Client: What is the target?

Consultant: A MurR/RpiR family transcriptional regulator from Alcaligenes, possibly just one domain of it. The site is mostly helical, with an adjoining loop.

Client: Here is the target sequence: MVTTKRTRRISPEAESPRSTPQAMLARIRSLLLTMGVASQRIGEFVINYPAEVVHMSVSEVAERTQCSEGSVVGFCKLLGATGFQQLKISLAQQIVQPVQ

And here is the starting nanobody: QVQLQESGGGLVQAGGSLRLSCAASGSSFRILNAGWYRQAPGKQRELVAHSYSVPDTKYADSVKGRFTISRDNAKNTVYLQMNSLKPEDTAVYYCNAQILTLSGSEYNYWGQGTQVTVSS

The predicted pose of the binder on its target:
């Protein structure tokens, strides 16, 4: 392969990255200190409660972090997600096993 | 490197109050969550209060209504206000904090502890 089944590139063996997306929690951690105040509150909450966030709405996250829904959506876009649903999907993919 | 320093412990009569402080010092970090734990002689360390995210906090049942944890991120300081103290609150109180650094690494730190003694 080249690759999994999202198709992709050459090399003398192949080229398409495939790249899988960067692990979302690691991305949040690496960027958190560079974010504005509202995004830091949201990111802190997500880092502390990733499994819970997967089951929440934008409104619930906004309420728990005392931020606007727009701030939650902006946080997701800052991380490269198209919105909160994509952020949740990325978090769920990262939470492969329950805590041992 | 981050260091936690507790202060505010001491001897107090039953019914009195104390305020503990835990100051985190170091370069470029954020407290993700932090709390207070206590250990009396011969007993296991137990949760007193833990602040996970503003405004989310957890208290041991034995201290609810009497103790209040708070956090000031601008000062990197966590406080425990202890009111209506009882002799059974006598213990060494430890600060614990989960710290995120600029590199994106998380570390858990404990302070050295501060003694609280409540006389009857």
């Amino acid at each position: 392969m080249v690759t999994t089944k999202r198709t992709r590139r050459i090399s003398p063996e192949a080229e398409s990255p495939r790249s899988t997306p960067q692990a979302m929690l690691a991305r949040i951690r690496s960027l958190l200190l560079t974010m504005g105040v509202a995004s830091q509150r949201i990111g802190e909450f997500v880092i502390n409660y990733p499994a819970e966030v997967v089951h929440m709405s934008v409104s619930e996250v906004a309420e728990r972090t005392q931020c606007s829904e727009g701030s939650v959506v902006g946080f997701c876009k800052l991380l490269g997600a198209t919105g909160f649903q994509q952020l949740k999907i990325s978090l769920a993919q990262q939470i492969v096993q329950p805590v041992q | 490197q981050v260091q936690l320093q507790e202060s505010g412990g001491g001897l107090v009569q039953a019914g009195g109050s104390l305020r503990l402080s835990c100051a985190a010092s170091g370069s470029s970090f954020r407290i993700l969550n932090a709390g207070w734990y206590r250990q009396a002689p011969g007993k296991q360390r137990e949760l007193v209060a833990h602040s996970y995210s503003v405004p989310d906090t957890k208290y041991a049942d034995s201290v609810k209504g009497r103790f209040t944890i708070s956090r000031d991120n601008a000062k990197n300081t966590v406080y425990l206000q202890m009111n209506s103290l009882k002799p059974e609150d006598t213990a060494v109180y430890y600060c614990n904090a989960q710290i995120l650094t600029l590199s994106g690494s998380e570390y858990n730190y404990w302070g050295q502890g501060t003694q609280v003694t409540v006389s009857s």

How do they meet?

Consultant: Numbering each chain sequentially, the nanobody's CDR1 lies by target Q40, E44, I47 and N48, its CDR2 by N48 and Y49, and its CDR3 by R29, L32 and L33. All structures, and all verdicts on binding, are computed rather than measured. Each variant is built on the reference, the best design so far, and compared with it.

Client: What does F29Y do? That CDR1 phenylalanine only grazes target L33.

Consultant: It is predicted to impair binding. Tyrosine makes the same faint contact, but the pose shifts, perhaps to accommodate the hydroxyl.

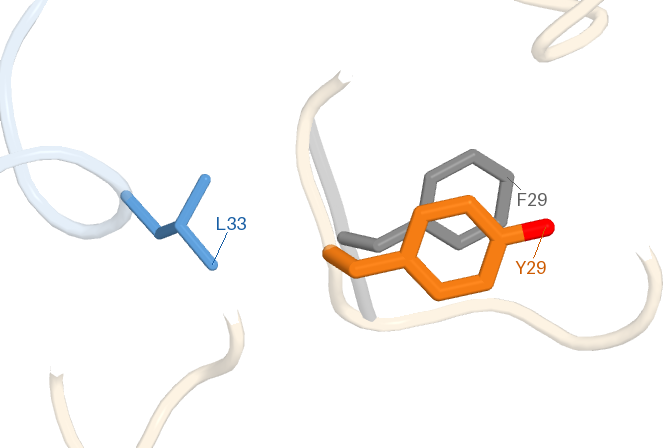
F29Y beside target L33, with the old side chain gray, the new one orange and target residues blue. Only one of the repeated predictions is pictured each time, with dashes for its possible hydrogen bonds; the text counts only contacts that most of the models share.

Client: And R30S+L32Y? Binder R30 hydrogen-bonds to target Q40 and salt-bridges E44. Binder L32 rests against E44 and I47, its backbone bonding to N48.

Consultant: This is predicted to be very harmful, leaving no reliable pose. Serine lacks arginine's reach and charge, and tyrosine may crowd the leucine's space; either could be responsible.

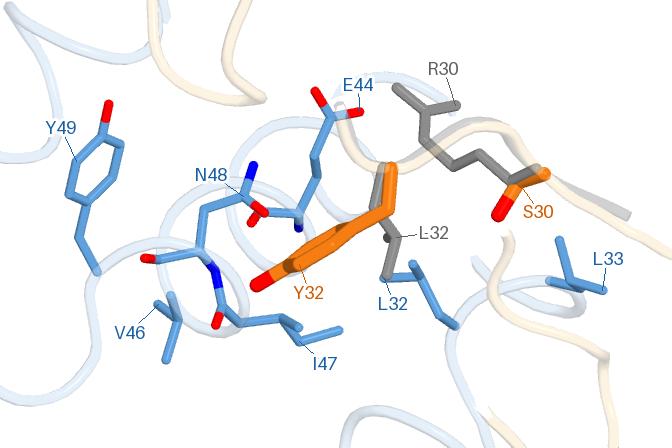
R30S+L32Y laid onto the reference pose, near target E44, I47 and N48.

Client: What about I31N+L32H+L100D? Besides binder L32, it changes I31, which brushes target E44, and CDR3's L100, nestled against target R29 and L32.

Consultant: Together they are predicted to impair binding severely, and the docking becomes uncertain. Aspartate could in principle pair with R29, but three greasy side chains turn polar, probably sacrificing hydrophobic contact.

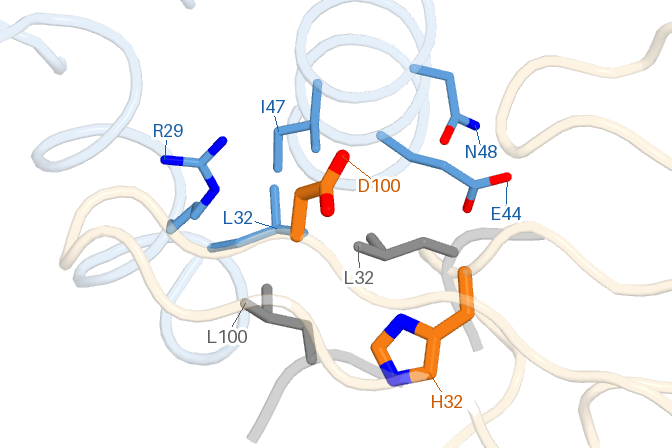
L32H and L100D overlaid on the reference pose, with target R29, L32, E44 and I47.

Client: Take Y52R+S53R+L100F. In CDR2, Y52 leans on target Y49, and both its backbone and S53 hydrogen-bond to N48. L100 meets target R29 and L32.

Consultant: The variant is predicted to be highly harmful, with no dependable placement. Two long cations may fit poorly by N48, or phenylalanine may be too bulky.

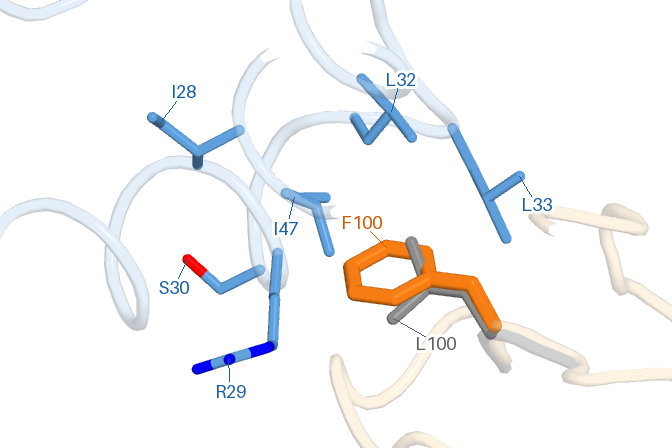
L100F placed on the reference pose, by target R29, L32 and L33.

Client: How does S28W+L32K fare? Binder S28 skims target L33, while binder L32 adjoins E44 and I47.

Consultant: It is predicted to impair binding sharply. No trustworthy pose emerges, although E44 offers lysine an opposite charge. Losing leucine's fit or adding tryptophan's bulk could explain it.

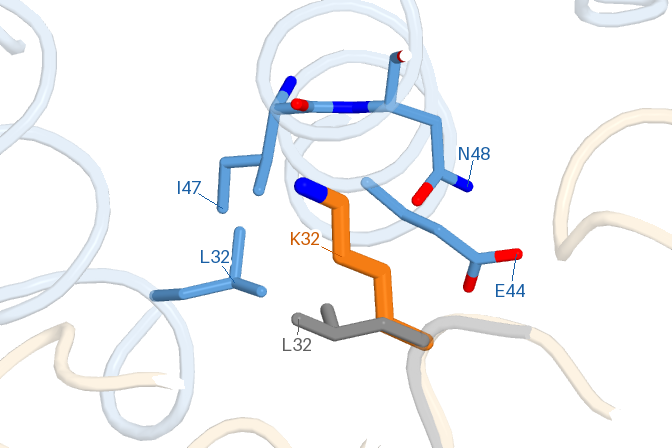
L32K superimposed on the reference pose, near target E44, I47 and N48.

Client: And R30L+D56N? Binder R30 holds target Q40 and E44; D56 in CDR2 hydrogen-bonds to target Y49 and salt-bridges R64.

Consultant: The pair is predicted to be very harmful, and the complex cannot be modelled confidently. Both salt-bridging charges disappear, and leucine's side chain cannot hydrogen-bond to Q40, which plausibly accounts for it.

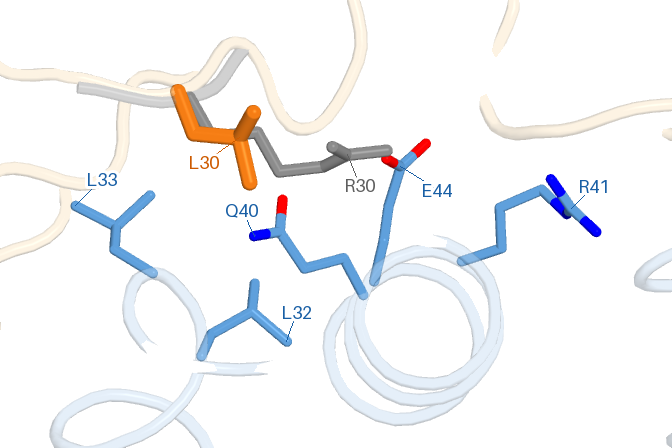
R30L laid onto the reference pose, facing target Q40, R41 and E44.

Client: What of S28D+G104K? Binder S28 lightly touches target L33, and G104 in CDR3 just reaches target R29 and S30.

Consultant: These swaps are predicted to impair binding greatly, leaving the pose unresolved. Aspartate would put charge beside a leucine, and lysine would bring bulk and like charge toward R29. Either may matter.

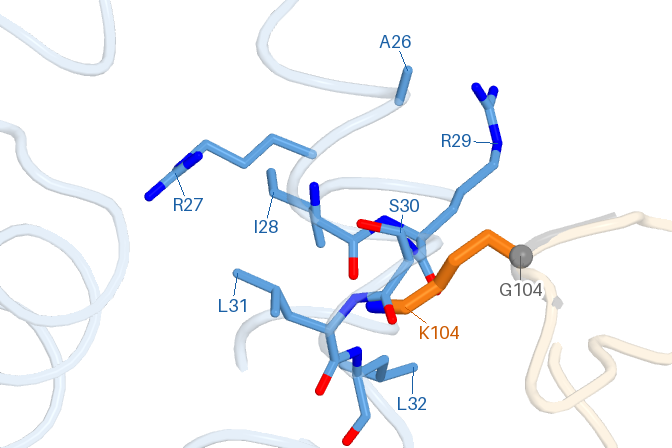
G104K overlaid on the reference pose, near target R29 and S30.

Client: Consider R30N+N33P+V54W. Binder R30 engages target Q40 and E44, N33 hydrogen-bonds to N48, and V54 skirts R64, T65 and Q66.

Consultant: This combination is predicted to be severely harmful, with no credible docking. It removes a charge, stiffens CDR1 and enlarges CDR2, so blame cannot be assigned.

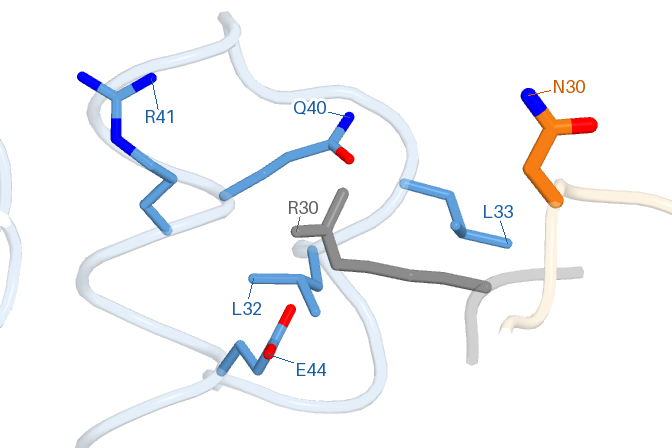
R30N placed on the reference pose, opposite target Q40 and E44.

Client: And Y52P alone, replacing the tyrosine that contacts target N48 and Y49?

Consultant: That single swap is predicted to impair binding drastically. The pose becomes unreliable, probably because proline's ring constrains the CDR2 backbone where it meets the target.

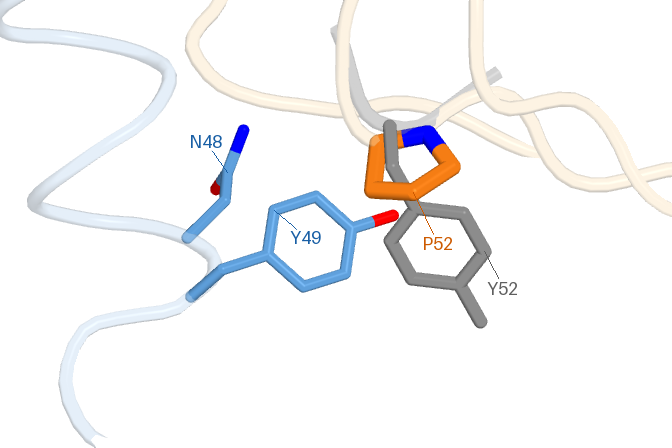
Y52P superimposed on the reference pose, beside target N48 and Y49.

Client: What does S28T do to that glancing contact with target L33?

Consultant: It is predicted to be helpful, and becomes the reference. Threonine still only brushes L33, and binder Y52 loses its backbone bond to N48, so the contacts don't explain the gain.

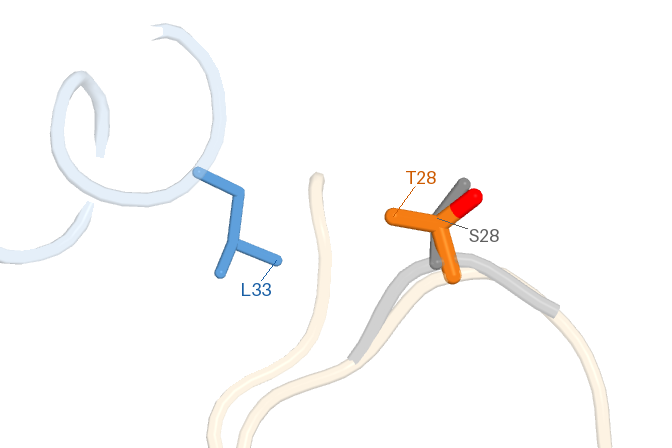
S28T beside target L33, with the old binder laid onto the new pose.

Client: What about Y52I+L100I+T101I? Binder Y52 now just leans on target Y49, L100 meets target R29 and L32, and T101 grazes L33.

Consultant: The trio is predicted to improve binding and is carried forward. I52 fits against both N48 and Y49 and restores the backbone bond. I100 and I101 keep their predecessors' contacts, while binder T28 settles against L33. Compact branched side chains may fit more snugly here, though no swap earns individual credit.

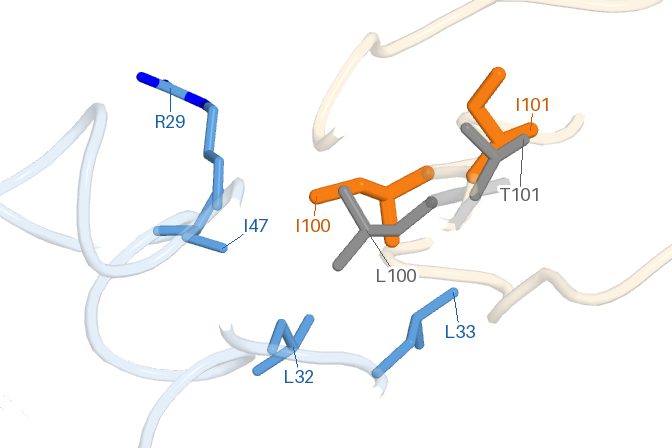
L100I and T101I near target R29, L32 and L33.

Client: And S103K+Y107F in CDR3? S103 skims target S30; Y107 has no lasting target contact.

Consultant: That is predicted to be harmful. K103 brushes target R29 and S30, while F107 still makes no persistent contact. Repulsion from R29 is possible, but the lost hydroxyl could matter too.

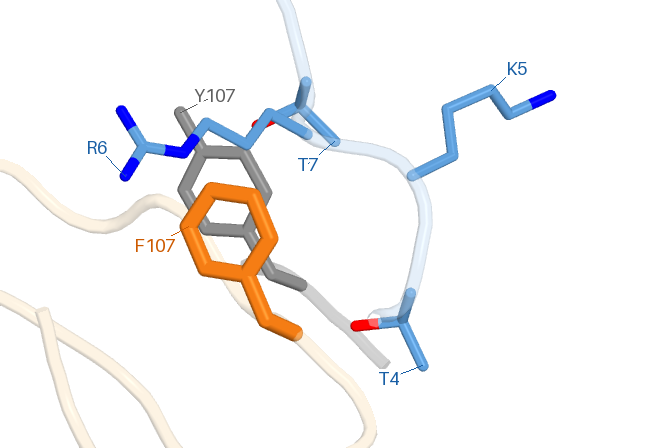
Y107F shown with target T4, K5, R6 and T7.

Client: How about F29L+Q98R? Binder F29 grazes target L33, and Q98 in CDR3 has no regular partner on the target.

Consultant: They are predicted to improve binding, giving a new reference. Leucine touches L33 just as lightly, and R98 finds no steady partner. I52's backbone bond and D56's bridge to target R64 even disappear, so the contacts leave this unexplained.

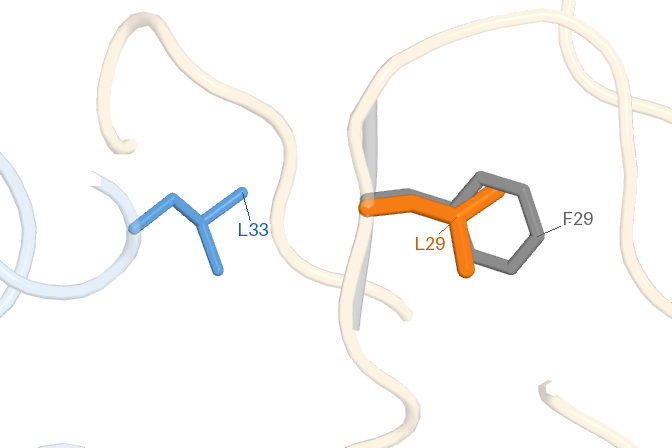
F29L next to target L33.

Client: What happens with N33S+K58D+E106D? Binder N33 hydrogen-bonds to target N48, K58 has no stable contact, and E106 lies against target R29 in a salt bridge.

Consultant: This is predicted to be harmless but no better, so the reference stays. S33 and D58 make no lasting contact, and D106 keeps the bridge without the packing. Binder R30 draws against E44, binder L32 leaves I47, and R98 nears the like-charged target R29. Gains and losses may cancel.

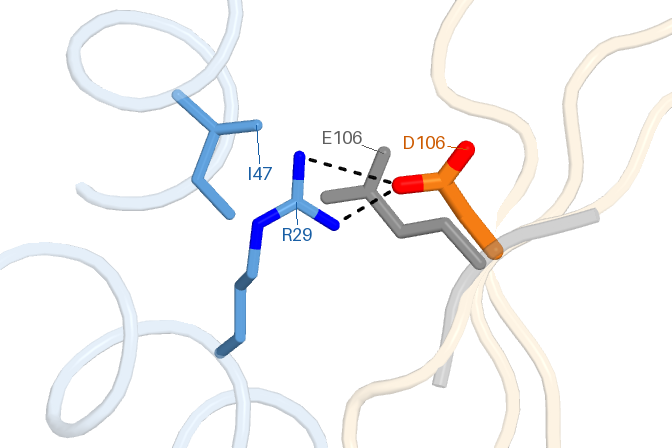
E106D with target R29 and I47.

Client: And T28V+I101L? Binder T28 rests on target L33, which I101 only brushes.

Consultant: They are predicted to impair binding heavily, with no convincing pose. Both swaps are conservative, but threonine's hydroxyl or isoleucine's branching may help shape the loops.

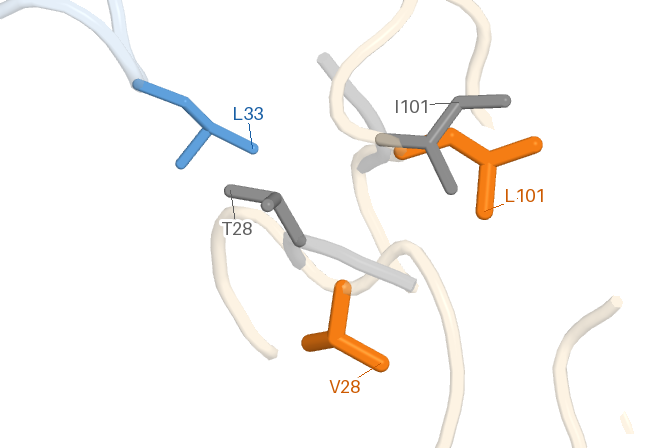
T28V+I101L laid onto the reference pose, around target L33.

Client: What about I31V+L32R+E106L? Binder I31 grazes target E44, binder L32 contacts E44, I47 and N48, and E106 pairs with R29.

Consultant: The set is predicted to be very harmful, and its placement is uncertain. Leucine cannot salt-bridge R29, and arginine brings charge beside hydrophobic I47; both are plausible causes.

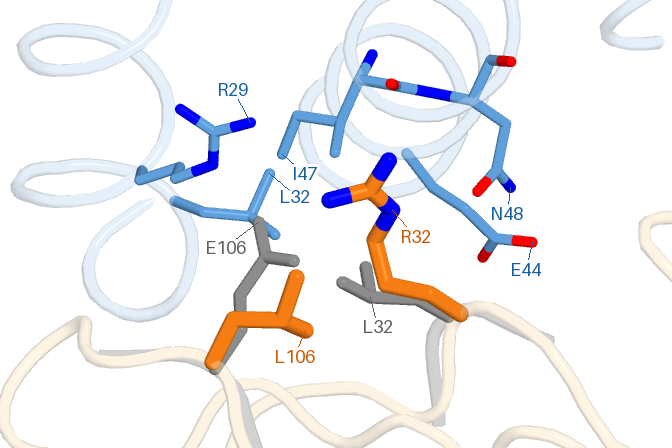
L32R and E106L overlaid on the reference pose, near target R29, E44 and I47.

Client: Which design is best overall?

Consultant: The one carrying S28T+F29L+Y52I+Q98R+L100I+T101I. It is predicted to improve binding greatly over the start, with a confidently modelled interface.

Its sequence is: QVQLQESGGGLVQAGGSLRLSCAASGSTLRILNAGWYRQAPGKQRELVAHSISVPDTKYADSVKGRFTISRDNAKNTVYLQMNSLKPEDTAVYYCNARIIILSGSEYNYWGQGTQVTVSS

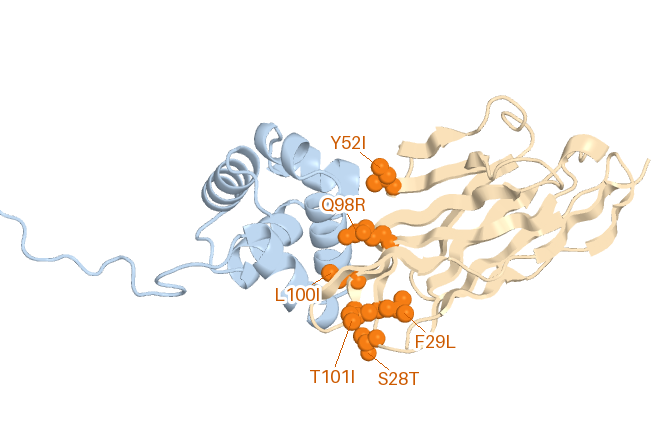
The final complex, target pale blue and binder pale orange, with side chains changed from the start as orange spheres.

Client: So what does this target want from a binder?

Consultant: The predictions favor complementary charges flanking compact hydrophobic contacts. Target E44 pairs with binder R30 and framework R71, with R30 also bonding to Q40. Target R29 takes an acid at binder 106, where glutamate or aspartate can form the bridge.

Aliphatic side chains suit the surface between: binder L32 against target I47, I100 against target R29 and L32, and L102 against L33, with T28 alongside. At target N48 and Y49, the favored design uses I52 for packing, and the backbone of its L32 plus the small polar N33, S53 and D56 for hydrogen bonds, although N33 appears replaceable.

The predictions argue against proline at binder 52 and tyrosine at 29. Every variant replacing binder R30 or L32 is predicted to be very harmful, and those adding lysine near target R29 also fare worse, though all of these carry other swaps that may share the blame.